# Antibody variants against a DUF3509 domain-containing protein

An asparagine, on a strand just past a short loop, lay within reach of both antibody chains at this site. It belonged to the target, a DUF3509 domain-containing protein from Pseudomonadaceae, and the binder was an antibody Fv. All structures and outcomes here were model predictions, and experiments might show otherwise.

Target sequence, possibly one domain of the protein: MDGLHERLARLDPPVHHQLERRSDGLLIILIEPDHNARVSRLLKADDMREVEQVNLILLHAINELRRKGAQVPLDADTVLLTALPSGEVGAPG

Starting design: VH: QVQLVQSGAEVKKPGASVKVSCKAFGYTFTTYNIHWVRQAPGQGLEWVGWISPRKGITWYAQKFQGRVTMTRDTSISTAYMELSRLRSDDTAVYYCARGDPENPKLAFDYWGQGTMVTVSS VL: DIQMTQSPSSVSASVGDRVTIACQASQSISDDLNWYQQRPGKAPQLLIYKASTLQSGVPSRFSGSGSGTDFTLTINSLQPEDFATYYCQQDEKSPFTFGGGTKLEIK

Numbering ran sequentially along each chain, without an antibody scheme. At the start, the target's asparagine, Asn36, hydrogen-bonded to heavy-chain Asn33 and lay against heavy-chain Trp50 and Leu106 and light-chain Phe96. CDR-H2 covered target Asp34 and His35, CDR-H3 reached across the strands, and CDR-L3 met the helical residues Glu64 and Lys68 of the target.

## Around target Asn36 and Lys68

The first variant had isoleucine in place of heavy-chain Asn33 and tryptophan in place of heavy-chain Asn103. By the model's reckoning, it was a weaker binder than the starting design. Asn33 had hydrogen-bonded to target Asn36, while Asn103 had only grazed target Arg38. The variant could not be placed reliably. Isoleucine's side chain cannot make that hydrogen bond, but the bulky tryptophan may also have contributed.

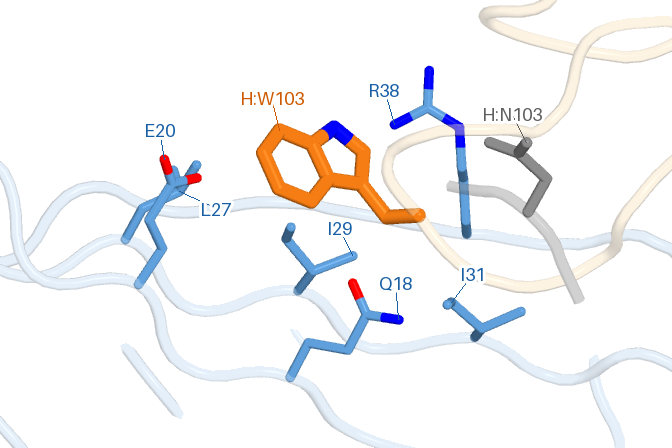
Tryptophan in place of heavy-chain Asn103 near target Gln18, Ile29, Ile31 and Arg38, with the old side chain gray, the new one orange and target residues blue. These views use one predicted model apiece and draw its polar contacts as dashes; some don't hold up in repeat predictions, and the text doesn't count them.

With histidine in place of light-chain Phe96, predicted binding was on par with that of the starting design, which was retained. Phenylalanine had rested against target Asn36, whereas the smaller, more polar histidine hardly reached it. A flat aromatic ring may have been enough here, even with looser contact.

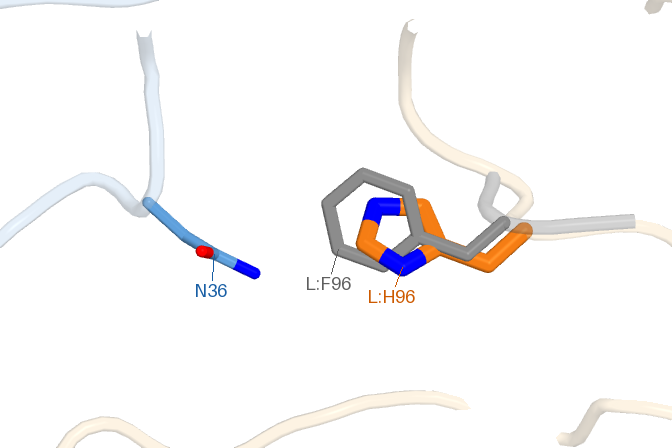
Histidine in place of light-chain Phe96, shown with target Asn36.

Aspartate in place of light-chain Glu92 moved computed binding up from the start, and this became the best design so far. Glutamate had leaned on target Lys68 and formed a salt bridge with it, but also sat near the negative charge of target Glu64. Aspartate, a methylene shorter, kept the bridge without that close approach. Reduced repulsion was a plausible reason, though Asp92 did lie near Glu64 in later models.

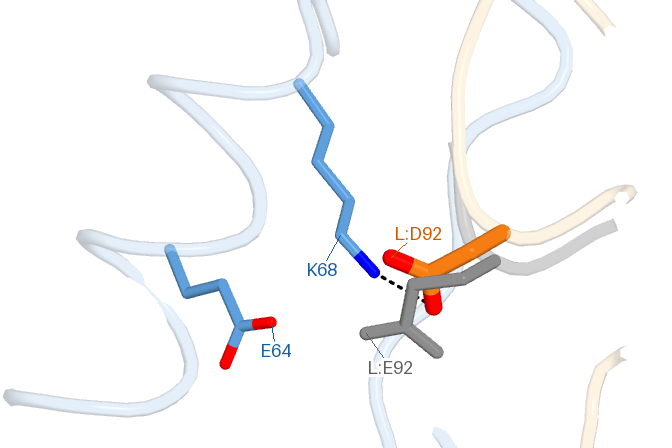
Aspartate in place of light-chain Glu92, with target Glu64 and Lys68.

## CDR-H2 and CDR-L3

The variant with aspartate in place of heavy-chain Ser52 was modelled as a far weaker binder than the best design so far. Serine had brushed target Asp34, and no dependable arrangement emerged for the new complex. A carboxylate introduced beside the target's own would probably have been repelled.

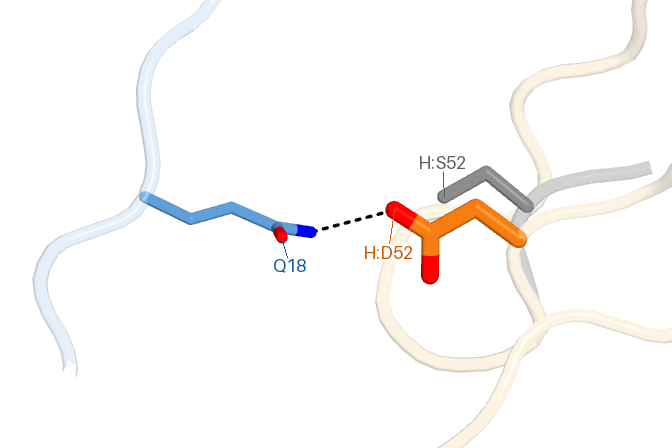
Aspartate in place of heavy-chain Ser52, with target Gln18 and the earlier binder laid onto the new pose.

With tryptophan in place of light-chain Asp92, expected binding was worse than that of the best design so far. The indole lay against target Glu64 and Lys68, but the salt bridge to Lys68 was gone. On this charged patch, added surface contact apparently did not repay the loss of a complementary charge.

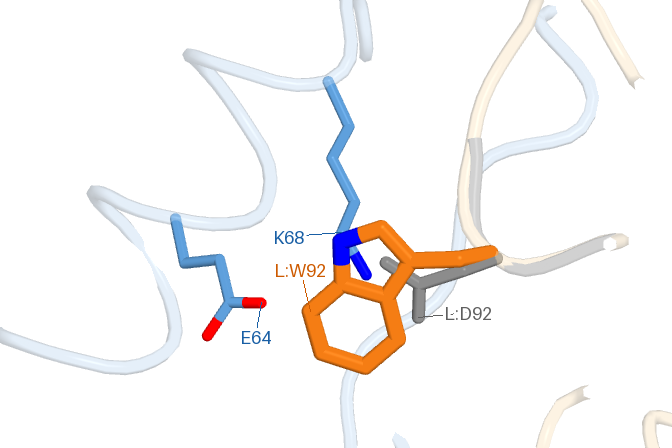
Tryptophan in place of light-chain Asp92, with target Glu64 and Lys68.

Leucine in place of light-chain Phe96 sent predicted binding far below the best design so far. The phenyl ring had bordered target Asn36, and with leucine the binding geometry became uncertain. Since histidine had been tolerated, ring shape seemed to matter more here than hydrophobicity alone.

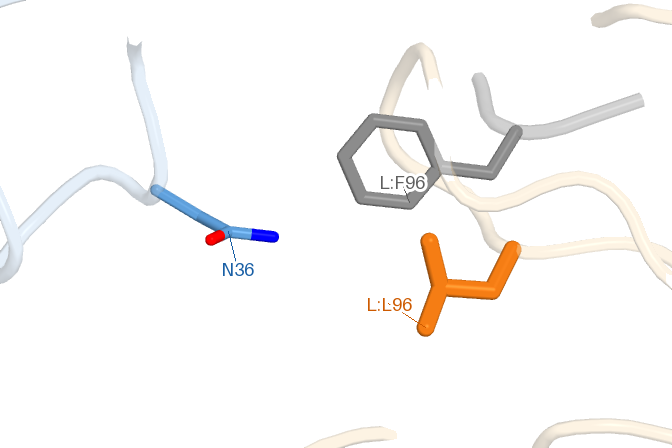
Leucine in place of light-chain Phe96, shown with target Asn36.

## The heavy-chain loops over target Pro33 to Arg38

Next came asparagine in place of heavy-chain Gly99 and isoleucine in place of heavy-chain Pro101. The model judged this variant a stronger binder than the best design so far, and both replacements were carried forward with light-chain Asp92. Glycine had made no lasting contact, whereas Asn99 hydrogen-bonded to target Asn36. Ile101 lay against target Pro33, as the proline had.

Nearby, heavy-chain Asn33 settled against target Asn36 and gained a hydrogen bond to the backbone of target Pro33, and heavy-chain Ser52 closed on target Asp34. Heavy-chain Glu102 lost its hydrogen bond to target His16 and its contact with Pro33. Amides can both donate and accept hydrogen bonds, making Asn99 a natural partner for Asn36, but neither replacement was tested alone.

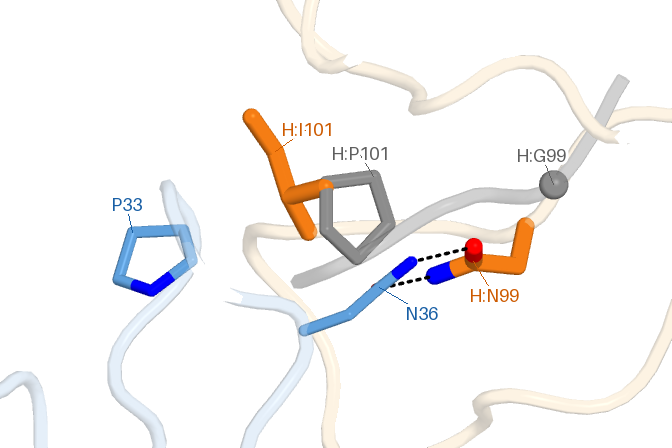
Asparagine in place of heavy-chain Gly99 and isoleucine in place of heavy-chain Pro101, with target Pro33 and Asn36.

With glutamate in place of heavy-chain Ser52 and proline in place of heavy-chain Ile57, computed binding was far worse than that of the best design so far. Both original residues had touched target Asp34, and Ile57 had also covered target His35. The new contacts could not be assigned with confidence. Glutamate may have repelled Asp34, as suspected for aspartate, and proline may have distorted the CDR-H2 backbone.

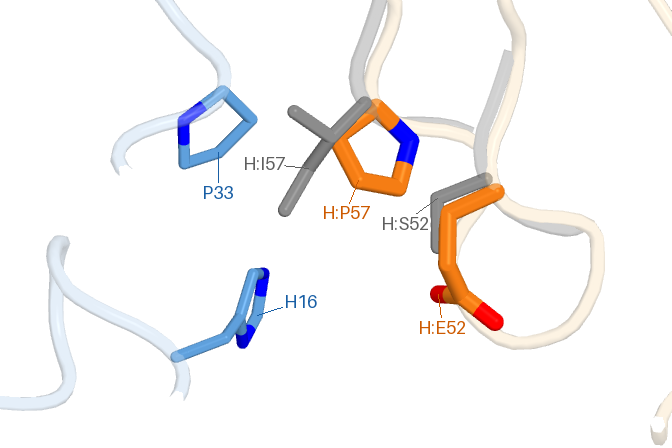
Glutamate in place of heavy-chain Ser52 and proline in place of heavy-chain Ile57, with target His16 and Pro33 and the earlier binder laid onto the new pose.

Aspartate in place of heavy-chain Leu106 brought modelled binding sharply down from the best design so far. Leucine had lain along target Arg38, and although aspartate offered the opposite charge, the model found no convincing complex. The position probably suited a nonpolar side chain, since shielding a carboxylate from water is costly.

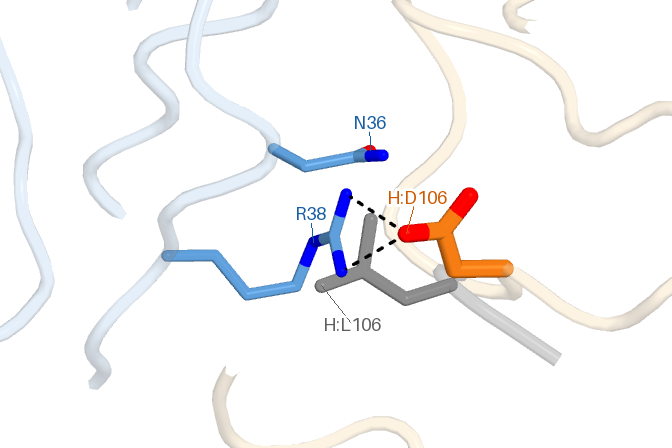
Aspartate in place of heavy-chain Leu106, with target Asn36 and Arg38.

## CDR-H3 and the target's strands

The variant with glycine in place of heavy-chain Pro104 and tyrosine in place of heavy-chain Lys105 was predicted to bind more strongly than the best design so far, and both replacements were kept. Glycine preserved the backbone hydrogen bond to target Arg38 but gave up proline's contacts with target Gln18, Ile29 and Ile31. Tyrosine, like lysine, only skimmed Arg38.

Heavy-chain Ile101 now reached target Ile31 and Asn36, and heavy-chain Glu102 regained its hydrogen bond to target His16. Light-chain Asp91 lost a backbone hydrogen bond to Arg38, and light-chain Lys93 drew away from target Lys68. Contacts at the replaced positions did not explain the gain; the pair may have let the rest of CDR-H3 seat better.

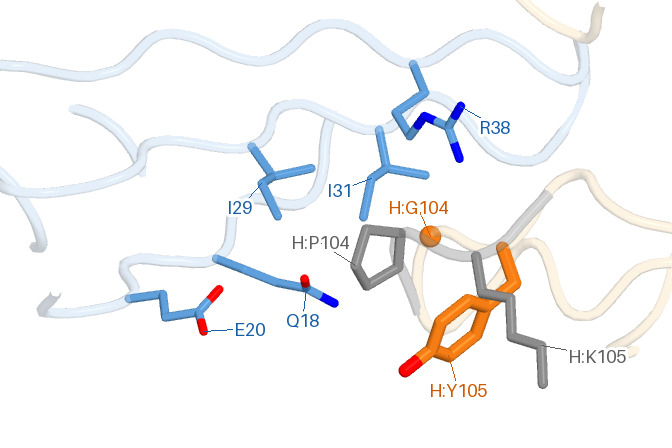
Glycine in place of heavy-chain Pro104 and tyrosine in place of heavy-chain Lys105, with target Gln18, Glu20, Ile29, Ile31 and Arg38.

With leucine in place of heavy-chain Gly104 and tryptophan in place of light-chain Phe96, predicted binding was far worse than that of the best design so far. Leucine kept the backbone bond to target Arg38 and restored contact with target Gln18, Ile29 and Ile31, while tryptophan still met target Asn36. Heavy-chain Trp50 and Ser52 gained interactions with target Asp34, but heavy-chain Glu102 and Asn103 lost their hydrogen bonds to target His16 and Gln18, respectively. Either larger side chain could have shifted CDR-H3.

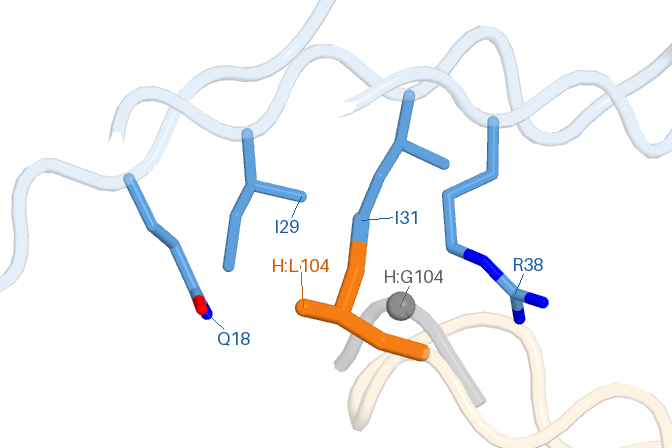
Leucine in place of heavy-chain Gly104, with target Gln18, Ile29, Ile31 and Arg38.

## The side chains surrounding target Asn36

Glycine in place of heavy-chain Asn33 lowered expected binding relative to the best design so far. Asparagine had nestled against target Asn36 and hydrogen-bonded to it and to the backbone of target Pro33. Glycine made no persistent contact, and heavy-chain His35 also lost its hydrogen bond to Asn36. This single replacement suggested that Asn33 both engaged the target and supported the neighbouring polar network.

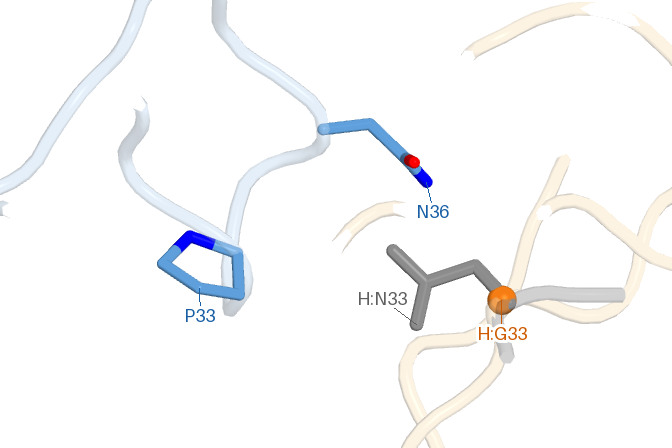
Glycine in place of heavy-chain Asn33, with target Pro33 and Asn36.

Another variant had phenylalanine in place of heavy-chain Ser52 and glutamine in place of heavy-chain Leu106. By the model's estimate, it was a much weaker binder than the best design so far. Serine had fitted against target Asp34, and leucine against target Asn36 and Arg38. The new complex was too uncertain to interpret. Crowding at position 52 and polarity at position 106 were both plausible causes.

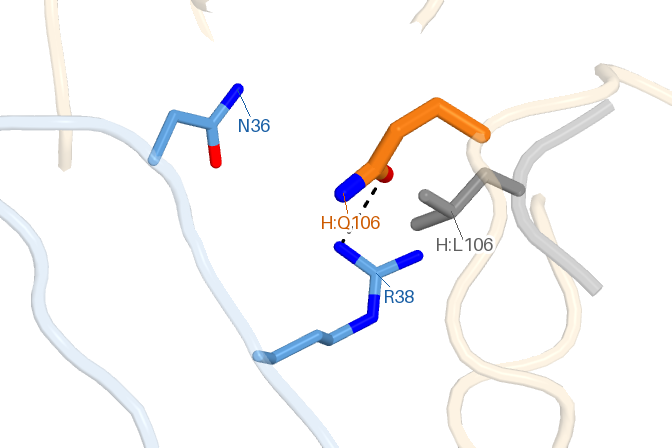
Glutamine in place of heavy-chain Leu106, with target Asn36 and Arg38 and the earlier binder laid onto the new pose.

With serine in place of heavy-chain Asn33 and leucine in place of heavy-chain Asn99, modelled binding was much worse than that of the best design so far. Both asparagines had hydrogen-bonded to target Asn36, and no trustworthy placement was found without them. Serine may have been too short to substitute, and leucine had a similar size to asparagine but no polar group.

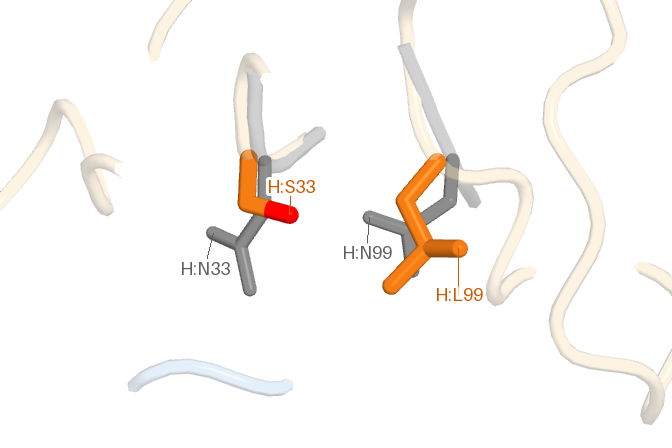
Serine in place of heavy-chain Asn33 and leucine in place of heavy-chain Asn99, with the earlier binder laid onto the new pose and no target residue near enough to draw.

Glutamine in place of heavy-chain His35, together with aspartate in place of heavy-chain Leu106, took computed binding far below the best design so far. Histidine's hydrogen bond to target Asn36 gave way to a glancing contact. Aspartate formed a salt bridge with target Arg38, replacing leucine's fit against Asn36 and Arg38. Other hydrogen bonds rearranged and some like-charge approaches disappeared. The new charge pair apparently could not offset the loosening around Asn36, consistent with the earlier result for Asp106 alone.

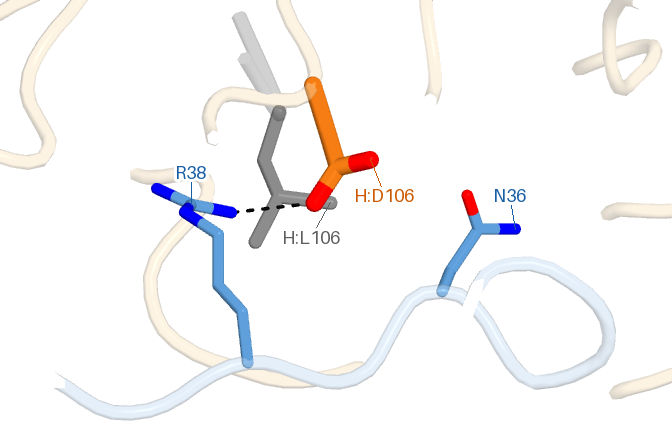
Aspartate in place of heavy-chain Leu106, shown with target Asn36 and Arg38.

## Contacts with target His16, Asp34 and Arg38

The variant with methionine in place of heavy-chain Glu102 and threonine in place of light-chain Asp91 was computed to be a far weaker binder than the best design so far. Methionine lay against target His16 and Pro33 and made a backbone hydrogen bond to target Gln18, but lacked glutamate's bond to His16. Threonine lost aspartate's salt bridge with target Arg38, and light-chain Asp32 switched its own bridge from Arg38 to target Lys68. Depriving Arg38 of these partners was a likely cost, though it could not be separated from the methionine's effect.

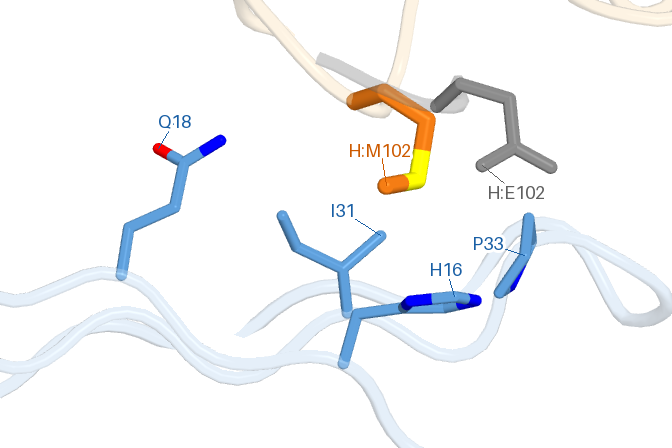
Methionine in place of heavy-chain Glu102, with target His16, Gln18, Ile31 and Pro33.

With lysine in place of heavy-chain Arg54, predicted binding was about level with that of the best design so far, and arginine stayed. Its salt bridge to target Asp34 dwindled to a faint contact with lysine. The bridge may have been dispensable because the positive charge remained and heavy-chain Lys55 also paired with Asp34.

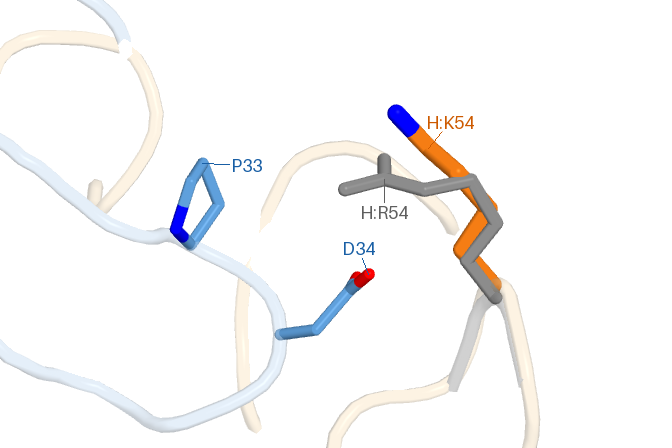
Lysine in place of heavy-chain Arg54, with target Pro33 and Asp34.

Glycine in place of heavy-chain Asn99, with alanine in place of heavy-chain Gly104, cut expected binding steeply from the best design so far. Position 99 lost its hydrogen bond to target Asn36, and heavy-chain His35 and Ile101 lost their contacts with that residue too. Alanine kept the backbone bond to target Arg38 and touched target Ile29, while heavy-chain Asn103 lost its backbone bond to target Gln18. The thinner network around Asn36 offered an explanation, but alanine may have shared the blame.

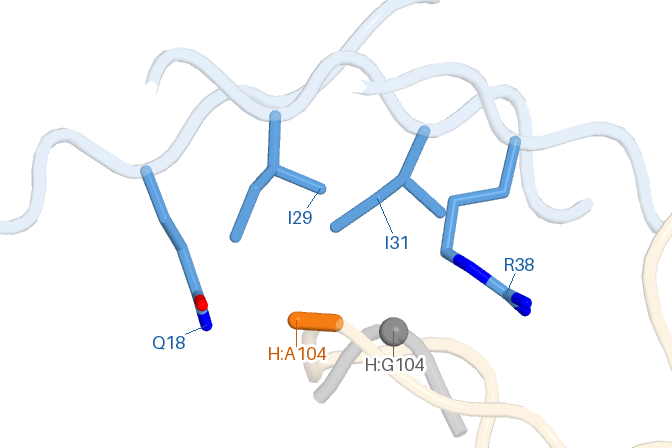
Alanine in place of heavy-chain Gly104, with target Gln18, Ile29, Ile31 and Arg38.

## The whole interface

The best design overall combined light-chain Asp92 with heavy-chain Asn99, Ile101, Gly104 and Tyr105. Its predicted binding was far better than that of the start, and its interface was modelled with confidence.

Final design: VH: QVQLVQSGAEVKKPGASVKVSCKAFGYTFTTYNIHWVRQAPGQGLEWVGWISPRKGITWYAQKFQGRVTMTRDTSISTAYMELSRLRSDDTAVYYCARNDIENGYLAFDYWGQGTMVTVSS VL: DIQMTQSPSSVSASVGDRVTIACQASQSISDDLNWYQQRPGKAPQLLIYKASTLQSGVPSRFSGSGSGTDFTLTINSLQPEDFATYYCQQDDKSPFTFGGGTKLEIK

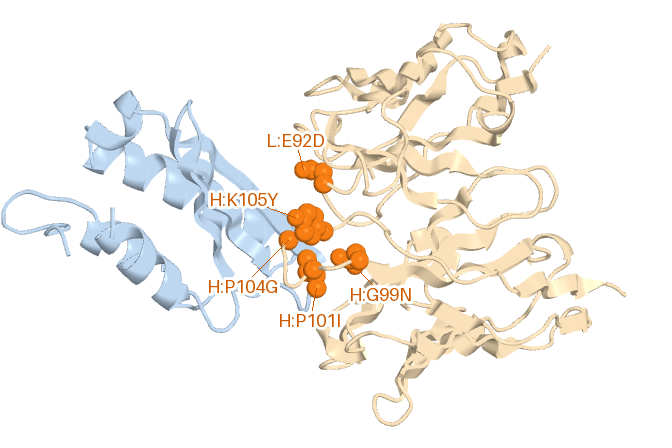
The whole final complex, with the target pale blue, the binder pale orange and side chains that differ from the start as orange spheres.

The predictions favored surrounding target Asn36 with hydrogen-bonding side chains at heavy-chain Asn33, His35 and Asn99. Around these lay the hydrophobic heavy-chain Trp50, Ile101 and Leu106, and a modest aromatic ring at light-chain position 96. Along the strands, they favored a CDR-H3 carrying Gly104 and Tyr105, with Glu102 bonded to target His16 and the loop's backbone bonded to target Gln18 and Arg38.

The preferred charges were complementary: light-chain Asp32 and Asp91 at target Arg38, the short light-chain Asp92 at target Lys68, and positive heavy-chain residues 54 and 55 near target Asp34, beside a small, neutral Ser52. The predictions disfavored acids at heavy-chain positions 52 and 106, loss of the heavy-chain Asn33 amide, leucine at light-chain position 96 and tryptophan at light-chain position 92. Extra bulk at heavy-chain positions 52 and 104 also looked worth avoiding, although that evidence came only from paired replacements.